User: How can a small protein grip a surface that mixes charged side chains, exposed backbone and greasy patches? The target is D-alanine aminotransferase from Planctomycetota.

Target sequence: MHSISIMTKFIFLNGRIIPDTEGSVSTDDRGFLYGDGIYETLRSYDGKPFKLAEHLERMRHSAKQLRILFEYTNTEISEIIKTLIDKNNIQDAYIRITLSRGAGGGRLQMDDNIEPTTLIQVKPFSPYDSKLYDEGMTLVVSDYRRSTTCPISHYKTTNLLKSILLKEEAKTKSAHEAIILNTDSYVAECVVSNIFMVSGGSVITPSLDTNILPGITRITVLDICKNKSIPISENHFTTDRLIKANEVFITNSLMEIMPVSKIDNYKIGKVIPGMITQQVMSAYKRLI

Starting minibinder, 84 residues: MADPDPEDPEVLRFYLRIAAGRVRRLIPAAEGVEVSPETRALIRRFREDPDSMTWDELARLIRELRRVLARLSDGGAFYAINLE

Co-folded model of the target and the binder:
């Protein structure tokens, strides 16, 4: 007979490690009121955060550009995460780092009081259904068009209401994710992932000037392909080319590498996952 | 509200060390700047014996040093912390 144990989960909030049930954020916090914040999500495998330095560099760059104070060093963040993993007893974790501009004077201006909110959470990772990696995801092309001049699409902000609506659009169309085109009609990315196609033995992913998140998993795949001498480029392409690809896969730090079997009504490839996708998946697993 | 009892002395020492690191990085902003006698005393204690300071004293010092930093007109110096 299993005993049921309710374990206190701990978070790091504004300099302290406290039970999550005791955590609170000011009602004046601009993250809550305005979506004025940034975040990172990553996994730990056997207690080891994967690509933490790269995630922190991206977050620190965004914080500098958005003029949000990020008060902790990479070493301090690493030690906080290790402490949370140990106290929460979670070796294979979902890790979220959230930084908001904090409590403000009730205006949109950035020059209010400087009291940032820093939150680090470590939770059990819920794996994606393993059948998805064998069968591939279904995607739809969204009706939304991302402006090539949007000032924040290349930052990982807490401004997620649009993303929530776009994920719901995919769900109502019986798809797992949605492809976003930009206003030049080029493929940009998916709602929460970057996208790759394989055509003629070459891997192609949309270039950063399509106004996308510079994904940590995306750059890891670029490095994998270079190291394995798989031809890869960052370039523009349309959906007309994408639906004719031999293979398509999408990436983020939680799902890793995910094959795609269908886009709208078009079947992608004959074997899922395809040969190059399998090589990338295997190489990624060896880096964990 | 009264400060809750320390949960775990090892955890308390850990986040006191993190707080001390934050103070150490912020203190240069206060060099040559007028601060309250209370803040000046906290800075002196920190420089002499940071391990003697409580969480509340370190947290108060951090808040005061942030205010000093915000008064400086050089946004570049203010955001230099983000490069560590």
């Amino acid at each position: 007979m299993h005993s049921i144990s309710i374990m206190t989960k701990f978070i790091f909030l504004n300099g302290r490690i406290i039970p999550d049930t005791e955590g609170s954020v000011s009602t004046d916090d601009r993250g809550f009121l305005y979506g004025d914040g940034i975040y990172e999500t990553l996994r730990s495998y056997d207690g080891k955060p994967f690509k933490l330095a790269e995630h922190l560099e991206r977050m620190r760059h965004s914080a500098k550009q958005l003029r949000i104070l990020f008060e902790y060093t990479n070493t301090e963040i690493s030690e906080i995460i290790k402490t949370l993993i140990d106290k929460n007893n979670i070796q294979d974790a979902y890790i979220r780092i959230t930084l908001s501009r904090g409590a403000g004077g009730g205006r949109l201006q950035m020059d209010d009081n400087i009291e940032p909110t820093t939150l680090i959470q470590v939770k059990p990772f819920s794996p994606y259904d393993s059948k998805l990696y064998d069968e591939g995801m279904t995607l739809v092309v969204s009706d939304y068009r991302r402006s090539t001049t949007c000032p924040i699409s290349h930052y990982k902000t807490t401004n997620l209401l649009k993303s929530i609506l776009l994920k719901e659009e995919a769900k109502t169309k019986s798809a797992h994710e949605a492809i976003i085109l930009n206003t030049d009609s080029y493929v940009a990315e998916c709602v929460v992932s970057n996208i790759f196609m394989v055509s003629g033995g070459s891997v192609i992913t949309p270039s950063l000037d399509t106004n996308i998140l510079p994904g940590i998993t995306r750059i890891t795949v670029l490095d994998i392909c270079k190291n394995k001498s798989i031809p890869i480029s960052e370039n523009h392409f349309t959906t007309d080319r994408l639906i004719k690809a031999n293979e398509v896969f999408i990436t983020n730090s939680l799902m890793e590498i995910m094959p795609v079997s269908k886009i709208d009504n078009y079947k992608i490839g004959k074997v899922i996952p395809g040969m190059i996708t399998q090589q990338v998946m295997s190489a990624y697993k060896r880096l964990i | 509200m009264a400060d809750p009892d320390p949960e775990d002395p090892e955890v308390l020492r850990f986040y006191l060390r993190i707080a001390a690191g934050r103070v150490r990085r912020l203190i240069p902003a206060a060099e040559g700047v007028e601060v309250s006698p209370e803040t000046r005393a906290l800075i002196r204690r920190f420089r002499e014996d940071p391990d003697s300071m409580t969480w509340d004293e370190l947290a108060r010092l951090i808040r005061e040093l942030r205010r000093v930093l915000a008064r400086l007109s050089d946004g570049g110096a203010f955001y230099a912390i983000n490069l560590e």

Advisor: It must cover nonpolar surface while finding partners for the polar groups it takes away from water. All structures and outcomes here are predicted, not measured. Each round makes substitutions in the running best, initially your starting binder.

User: Take R25K+F78V. Binder Arg25 salt-bridges target Glu76, hydrogen-bonds to Glu71's backbone and touches Thr73; binder Phe78 rests on target Leu69 and Ile114. Should I worry about binding?

Advisor: Yes, it is predicted to worsen greatly, with no reliable bound arrangement. Lysine may not reproduce arginine's spread of hydrogen bonds, and valine covers less surface than phenylalanine. Either could be responsible.

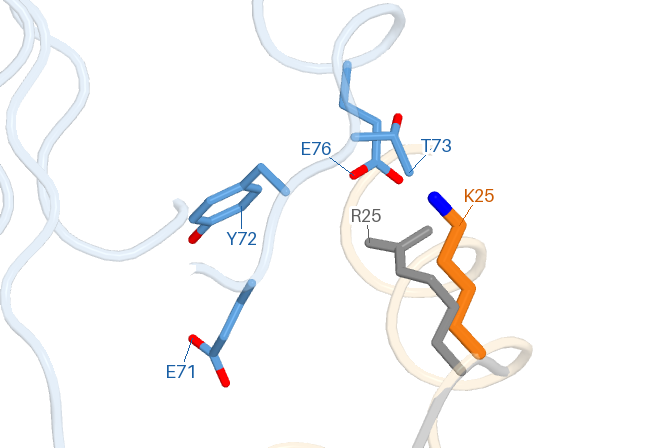
R25K overlaid on the earlier pose, with the old side chain gray, the new one orange, and target Glu71, Thr73 and Glu76 blue. Only one of the repeated predictions is pictured each time, with dashes for its possible hydrogen bonds; the text counts only contacts that most of the models share.

User: Binder Glu7 grazes target Phe10, and binder Gly21 grazes target Glu76. Does E7K+G21M bind more tightly than the running best?

Advisor: No, far less tightly in the prediction, and its placement is uncertain. Such faint contacts explain little, though methionine might crowd the interface where glycine leaves room.

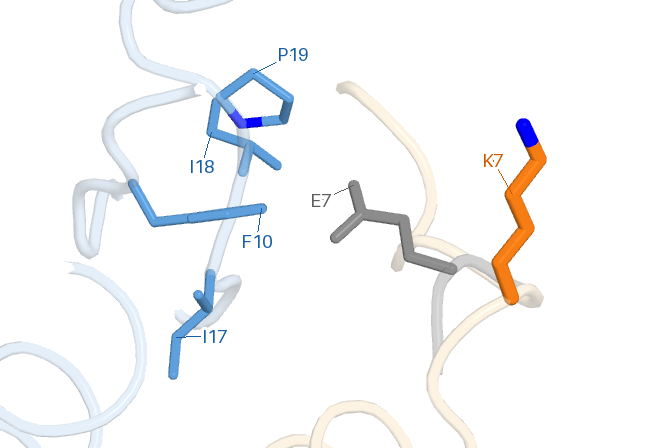
E7K overlaid on the earlier pose, near target Phe10, Ile17, Ile18 and Pro19.

User: In the binder's first helix, Phe14 sits against target Ile17, Glu79 and Ile80. Does F14Y leave binding better or worse?

Advisor: Much worse, as modelled, with no convincing pose. Only a hydroxyl is added, which suggests that this spot lacks either room or a hydrogen-bond partner for it.

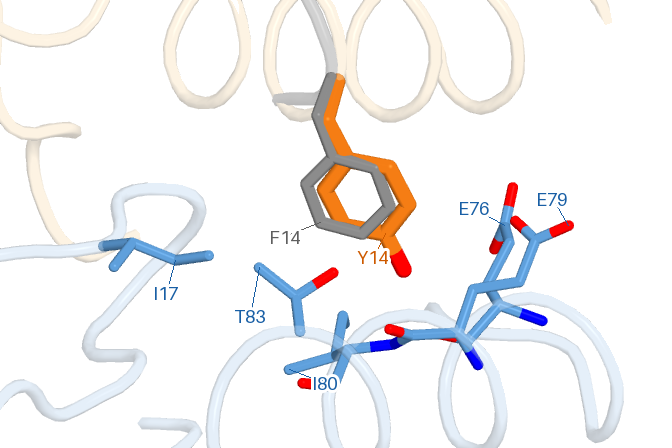
F14Y overlaid on the earlier pose, among target Ile17, Glu79, Ile80 and Thr83.

User: Characterise R25I+L83Q. Binder Arg25 engages target Glu71, Thr73 and Glu76, while binder Leu83 brushes target Arg60.

Advisor: Unfavourable: predicted binding suffers badly, and no dependable complex emerges. Isoleucine cannot make arginine's polar bonds, a plausible cause, though L83Q may contribute. The starting design remains the running best.

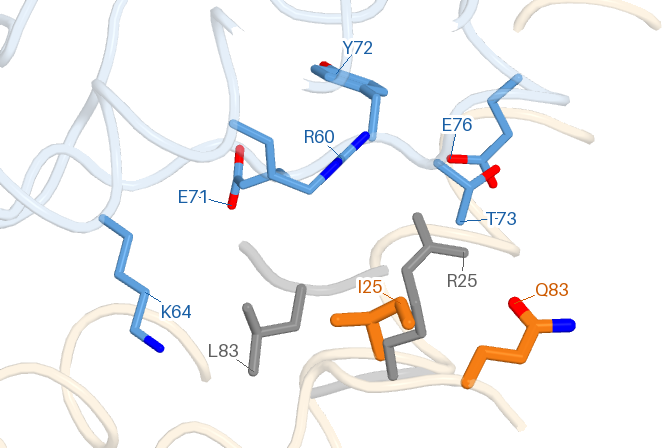
R25I+L83Q overlaid on the earlier pose, with target Arg60, Glu71, Thr73 and Glu76.

User: Ala70, in the binder's third helix, skims target Ile114, and binder loop residue Gly76 has no steady partner. Should A70R+G76E worry me?

Advisor: No, it is expected to enhance binding, and both substitutions carry forward. Binder Arg70 hydrogen-bonds to target Asp111's backbone and lies against Asp112; binder Glu76 just reaches target Lys64. Binder Tyr79 gains target Ile68 and Leu69, while binder Phe78 loses target Ile114. A long, positive side chain probably suits this acidic target loop, but neither substitution is tested alone.

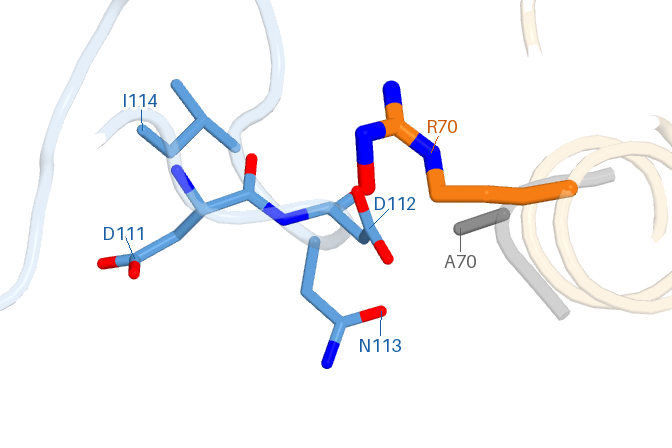
A70R beside target Asp111, Asp112, Asn113 and Ile114.

User: Binder Phe14 now touches target Ile17, Glu79, Ile80 and Thr83. Binder Tyr15 hydrogen-bonds to target Arg16 and leans on it and Ile17. Does F14L+Y15V bind more tightly?

Advisor: Yes, more tightly by prediction, so it becomes the running best. Binder Leu14 keeps target Glu79 and Thr83, and binder Val15 meets target Arg16 and Ile17. Elsewhere, binder Ile18 reaches target Ile80, binder Trp55 hydrogen-bonds to target Gly15's backbone, and binder Phe78 regains target Ile114, though binder Asn82 loses its backbone bond to target Arg60. Smaller side chains may let the helix settle more snugly.

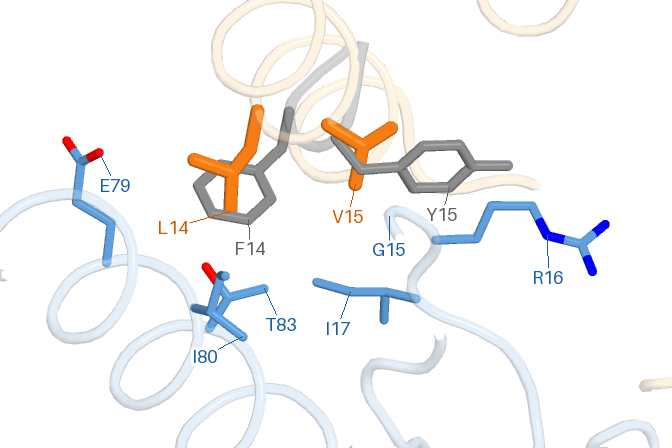
F14L+Y15V with target Arg16, Ile17, Glu79 and Thr83.

User: In the binder's tail, Leu83 touches target Thr73 and hydrogen-bonds through its backbone to target Arg60. Is L83R better or worse?

Advisor: Neither; computed binding looks about equal, so Leu83 stays. The arginine only grazes target Arg60. Binder Asp56 gains a salt bridge to target Arg16 and binder Phe78 loses target Ile114, so gains and losses may cancel.

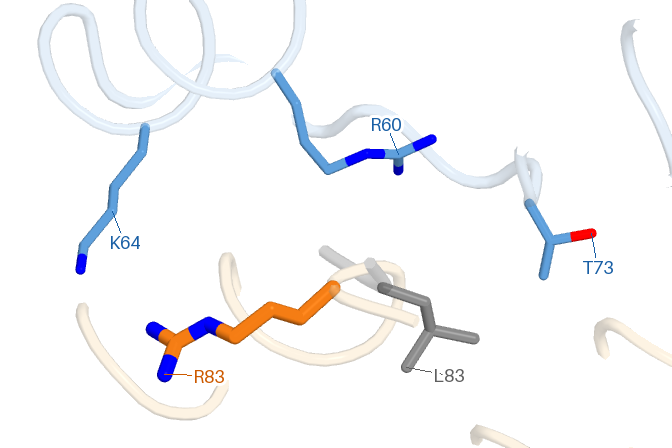
L83R near target Arg60, Lys64 and Thr73.

User: What is the effect of I18S+N82K? Binder Ile18 nestles against target Tyr72, Glu76 and Ile80. Binder Asn82 hydrogen-bonds to the backbone of target Ile68 and Phe70, and rests against Leu69 and Phe70.

Advisor: Strongly unfavourable: modelled binding suffers, and the binder cannot be placed with confidence. Small, polar serine probably leaves a hydrophobic patch uncovered, although lysine's share is unknown.

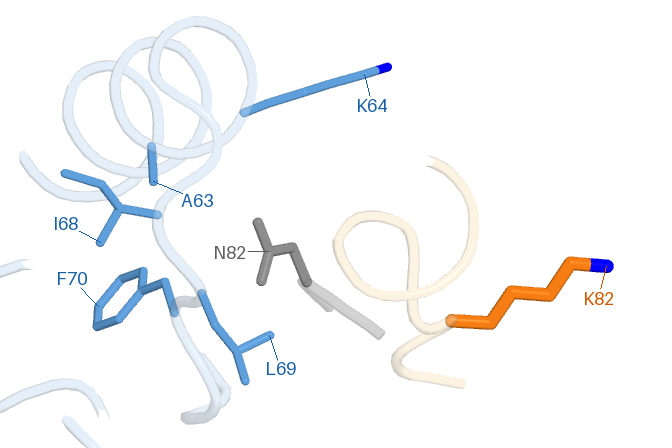
N82K overlaid on the earlier pose, by target Ile68, Leu69 and Phe70.

User: N82F alone replaces that same asparagine, with its bonds to the target backbone. Should I be concerned?

Advisor: No, predicted binding seems unchanged, and the running best stands. Binder Phe82 lies against target Leu69 and Glu71, its backbone bonding to Arg60. Binder Arg70 and Phe78 lose target Ile114, and binder Ile81 loses target Leu69. The ring's packing may compensate for what is lost.

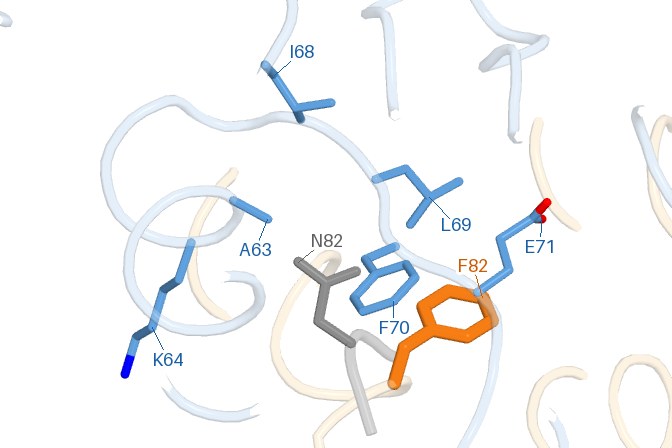
N82F with target Ile68, Leu69, Phe70 and Glu71.

User: Binder Arg22 and Arg66 salt-bridge target Glu71 from different helices. The former also hydrogen-bonds to and lies along target Tyr72; the latter touches target Ile114. Does R22S+R66N bind more tightly?

Advisor: No, it is computed to bind far less tightly. Binder Ser22 scarcely reaches target Glu71 and Tyr72, binder Asn66 only brushes target Leu69 and Glu71, and binder Phe78 loses target Ile114. The likely cost is leaving that glutamate without positive partners.

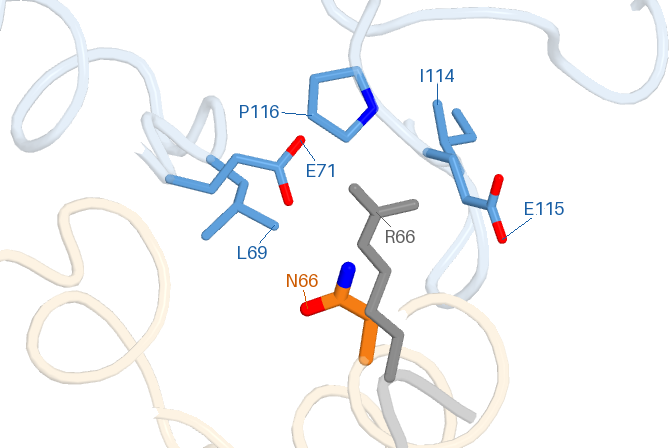
R66N with target Leu69, Glu71, Ile114 and Pro116.

User: Pro4, in the binder's opening loop, makes no lasting target contact. Tell me whether P4Y binds better or worse.

Advisor: Better, according to the prediction, and it joins the running best. Binder Tyr4 lies across target Arg16, Ile17 and Ile18 and hydrogen-bonds to Ile17's backbone. It appears to extend the interface along a strand offering both nonpolar surface and an available backbone partner.

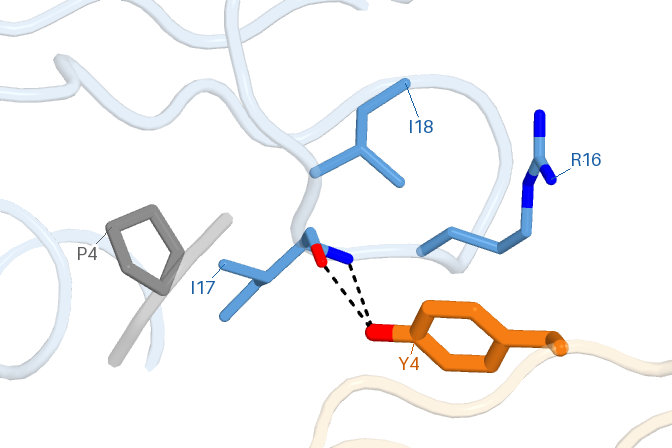
P4Y by target Arg16, Ile17 and Ile18, with the old binder overlaid on the new pose.

User: Neither Leu69 in the binder's third helix nor Gly75 in the following loop touches the target consistently. Characterise L69I+G75N.

Advisor: Neutral: modelled binding is essentially unaltered, so neither is kept. Binder Ile69 still has no steady partner, and binder Asn75 meets target Arg67, perhaps too peripherally to matter.

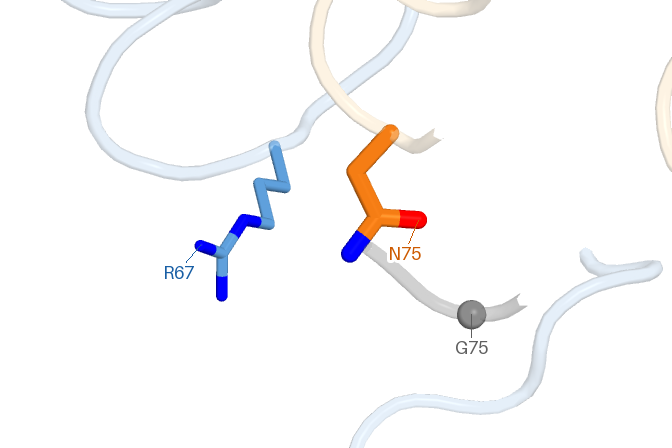
G75N by target Arg67, with the old binder overlaid on the new pose.

User: Binder Ile62 skims target Glu71, and in the current pose binder Asn82 merely brushes target Arg60. Is I62T+N82E cause for worry?

Advisor: No, binding is expected to stay about level, and the running best is retained. Neither new residue holds a target contact, and there was probably little to lose.

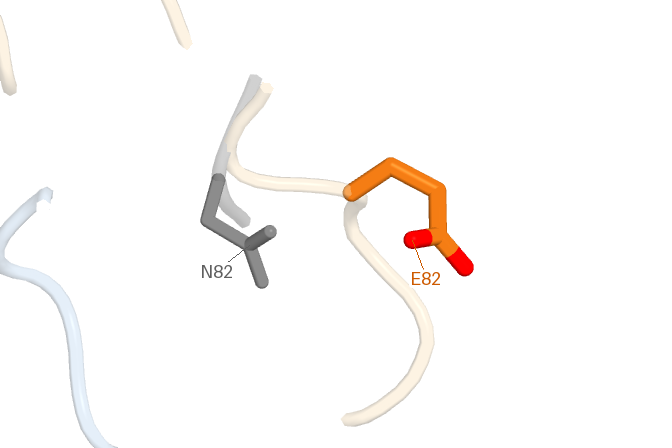
N82E, with the old binder overlaid on the new pose and no target residue close enough to draw.

User: Binder Val11 sits against target Ile17 and Lys87, while binder Arg22 holds target Glu71 and Tyr72. Does V11W+R22K bind more tightly?

Advisor: No, predicted binding is much weaker. Binder Lys22 keeps the hydrogen bond to target Tyr72 but touches Glu71 without a salt bridge. Binder Trp11 adds target Phe10, while binder Tyr4 shifts to target Phe10 and Pro19, losing Arg16, Ile18 and the bond to Ile17. Crowding by tryptophan, the missing salt bridge, or both could explain it.

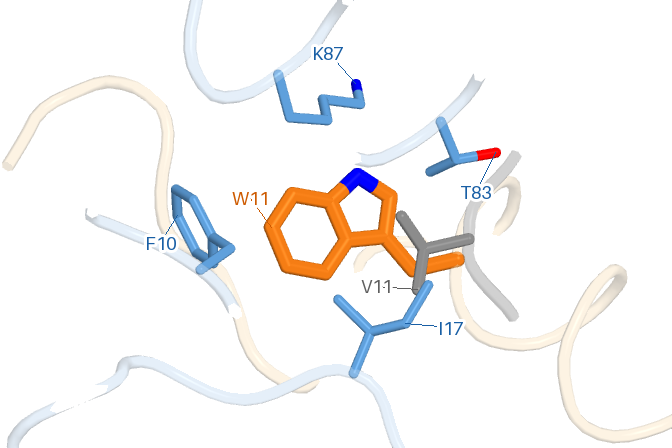
V11W among target Phe10, Ile17, Thr83 and Lys87.

User: Which design is best overall, and what does this target want?

Advisor: The best carries P4Y+F14L+Y15V+A70R+G76E and is predicted to bind far better than the start, with a confidently modelled interface.

Its sequence: MADYDPEDPEVLRLVLRIAAGRVRRLIPAAEGVEVSPETRALIRRFREDPDSMTWDELARLIRELRRVLRRLSDGEAFYAINLE

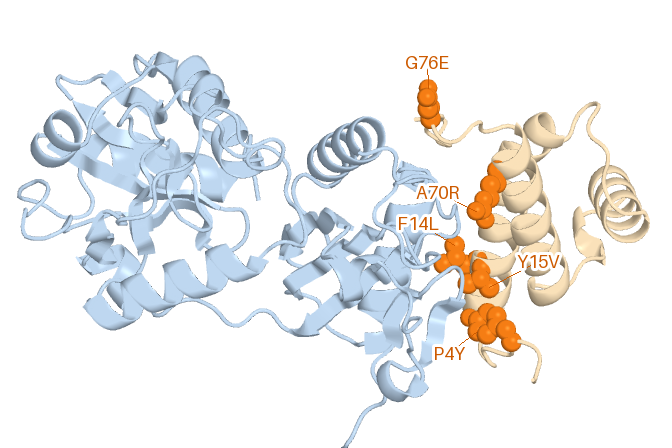
The final complex, with the target pale blue, the binder pale orange and the substituted side chains as orange spheres.

The predictions favour arginines at binder positions 22, 25 and 66, facing target Glu71 and Glu76, and probably at 70, beside target Asp112. Further salt bridges join binder Arg17 to target Glu79 and binder Asp8 to target Lys87, though these are untested.

They also favour compact hydrophobic side chains along the binder's first helix: Val11, Leu14, Val15 and Ile18. Binder Tyr4 and Trp55 add aromatic packing and bonds to the target backbone around Gly15 to Ile18. Binder Tyr79 and Ile81 cover target Leu69, while binder positions 82 and 83 tolerate some variety.

They argue against tyrosine at binder position 14. Less certainly, since those substitutions come in pairs, they disfavour bulk at 11 or 21, a small polar residue at 18, and replacing the central arginines, even with lysine at 22 or 25.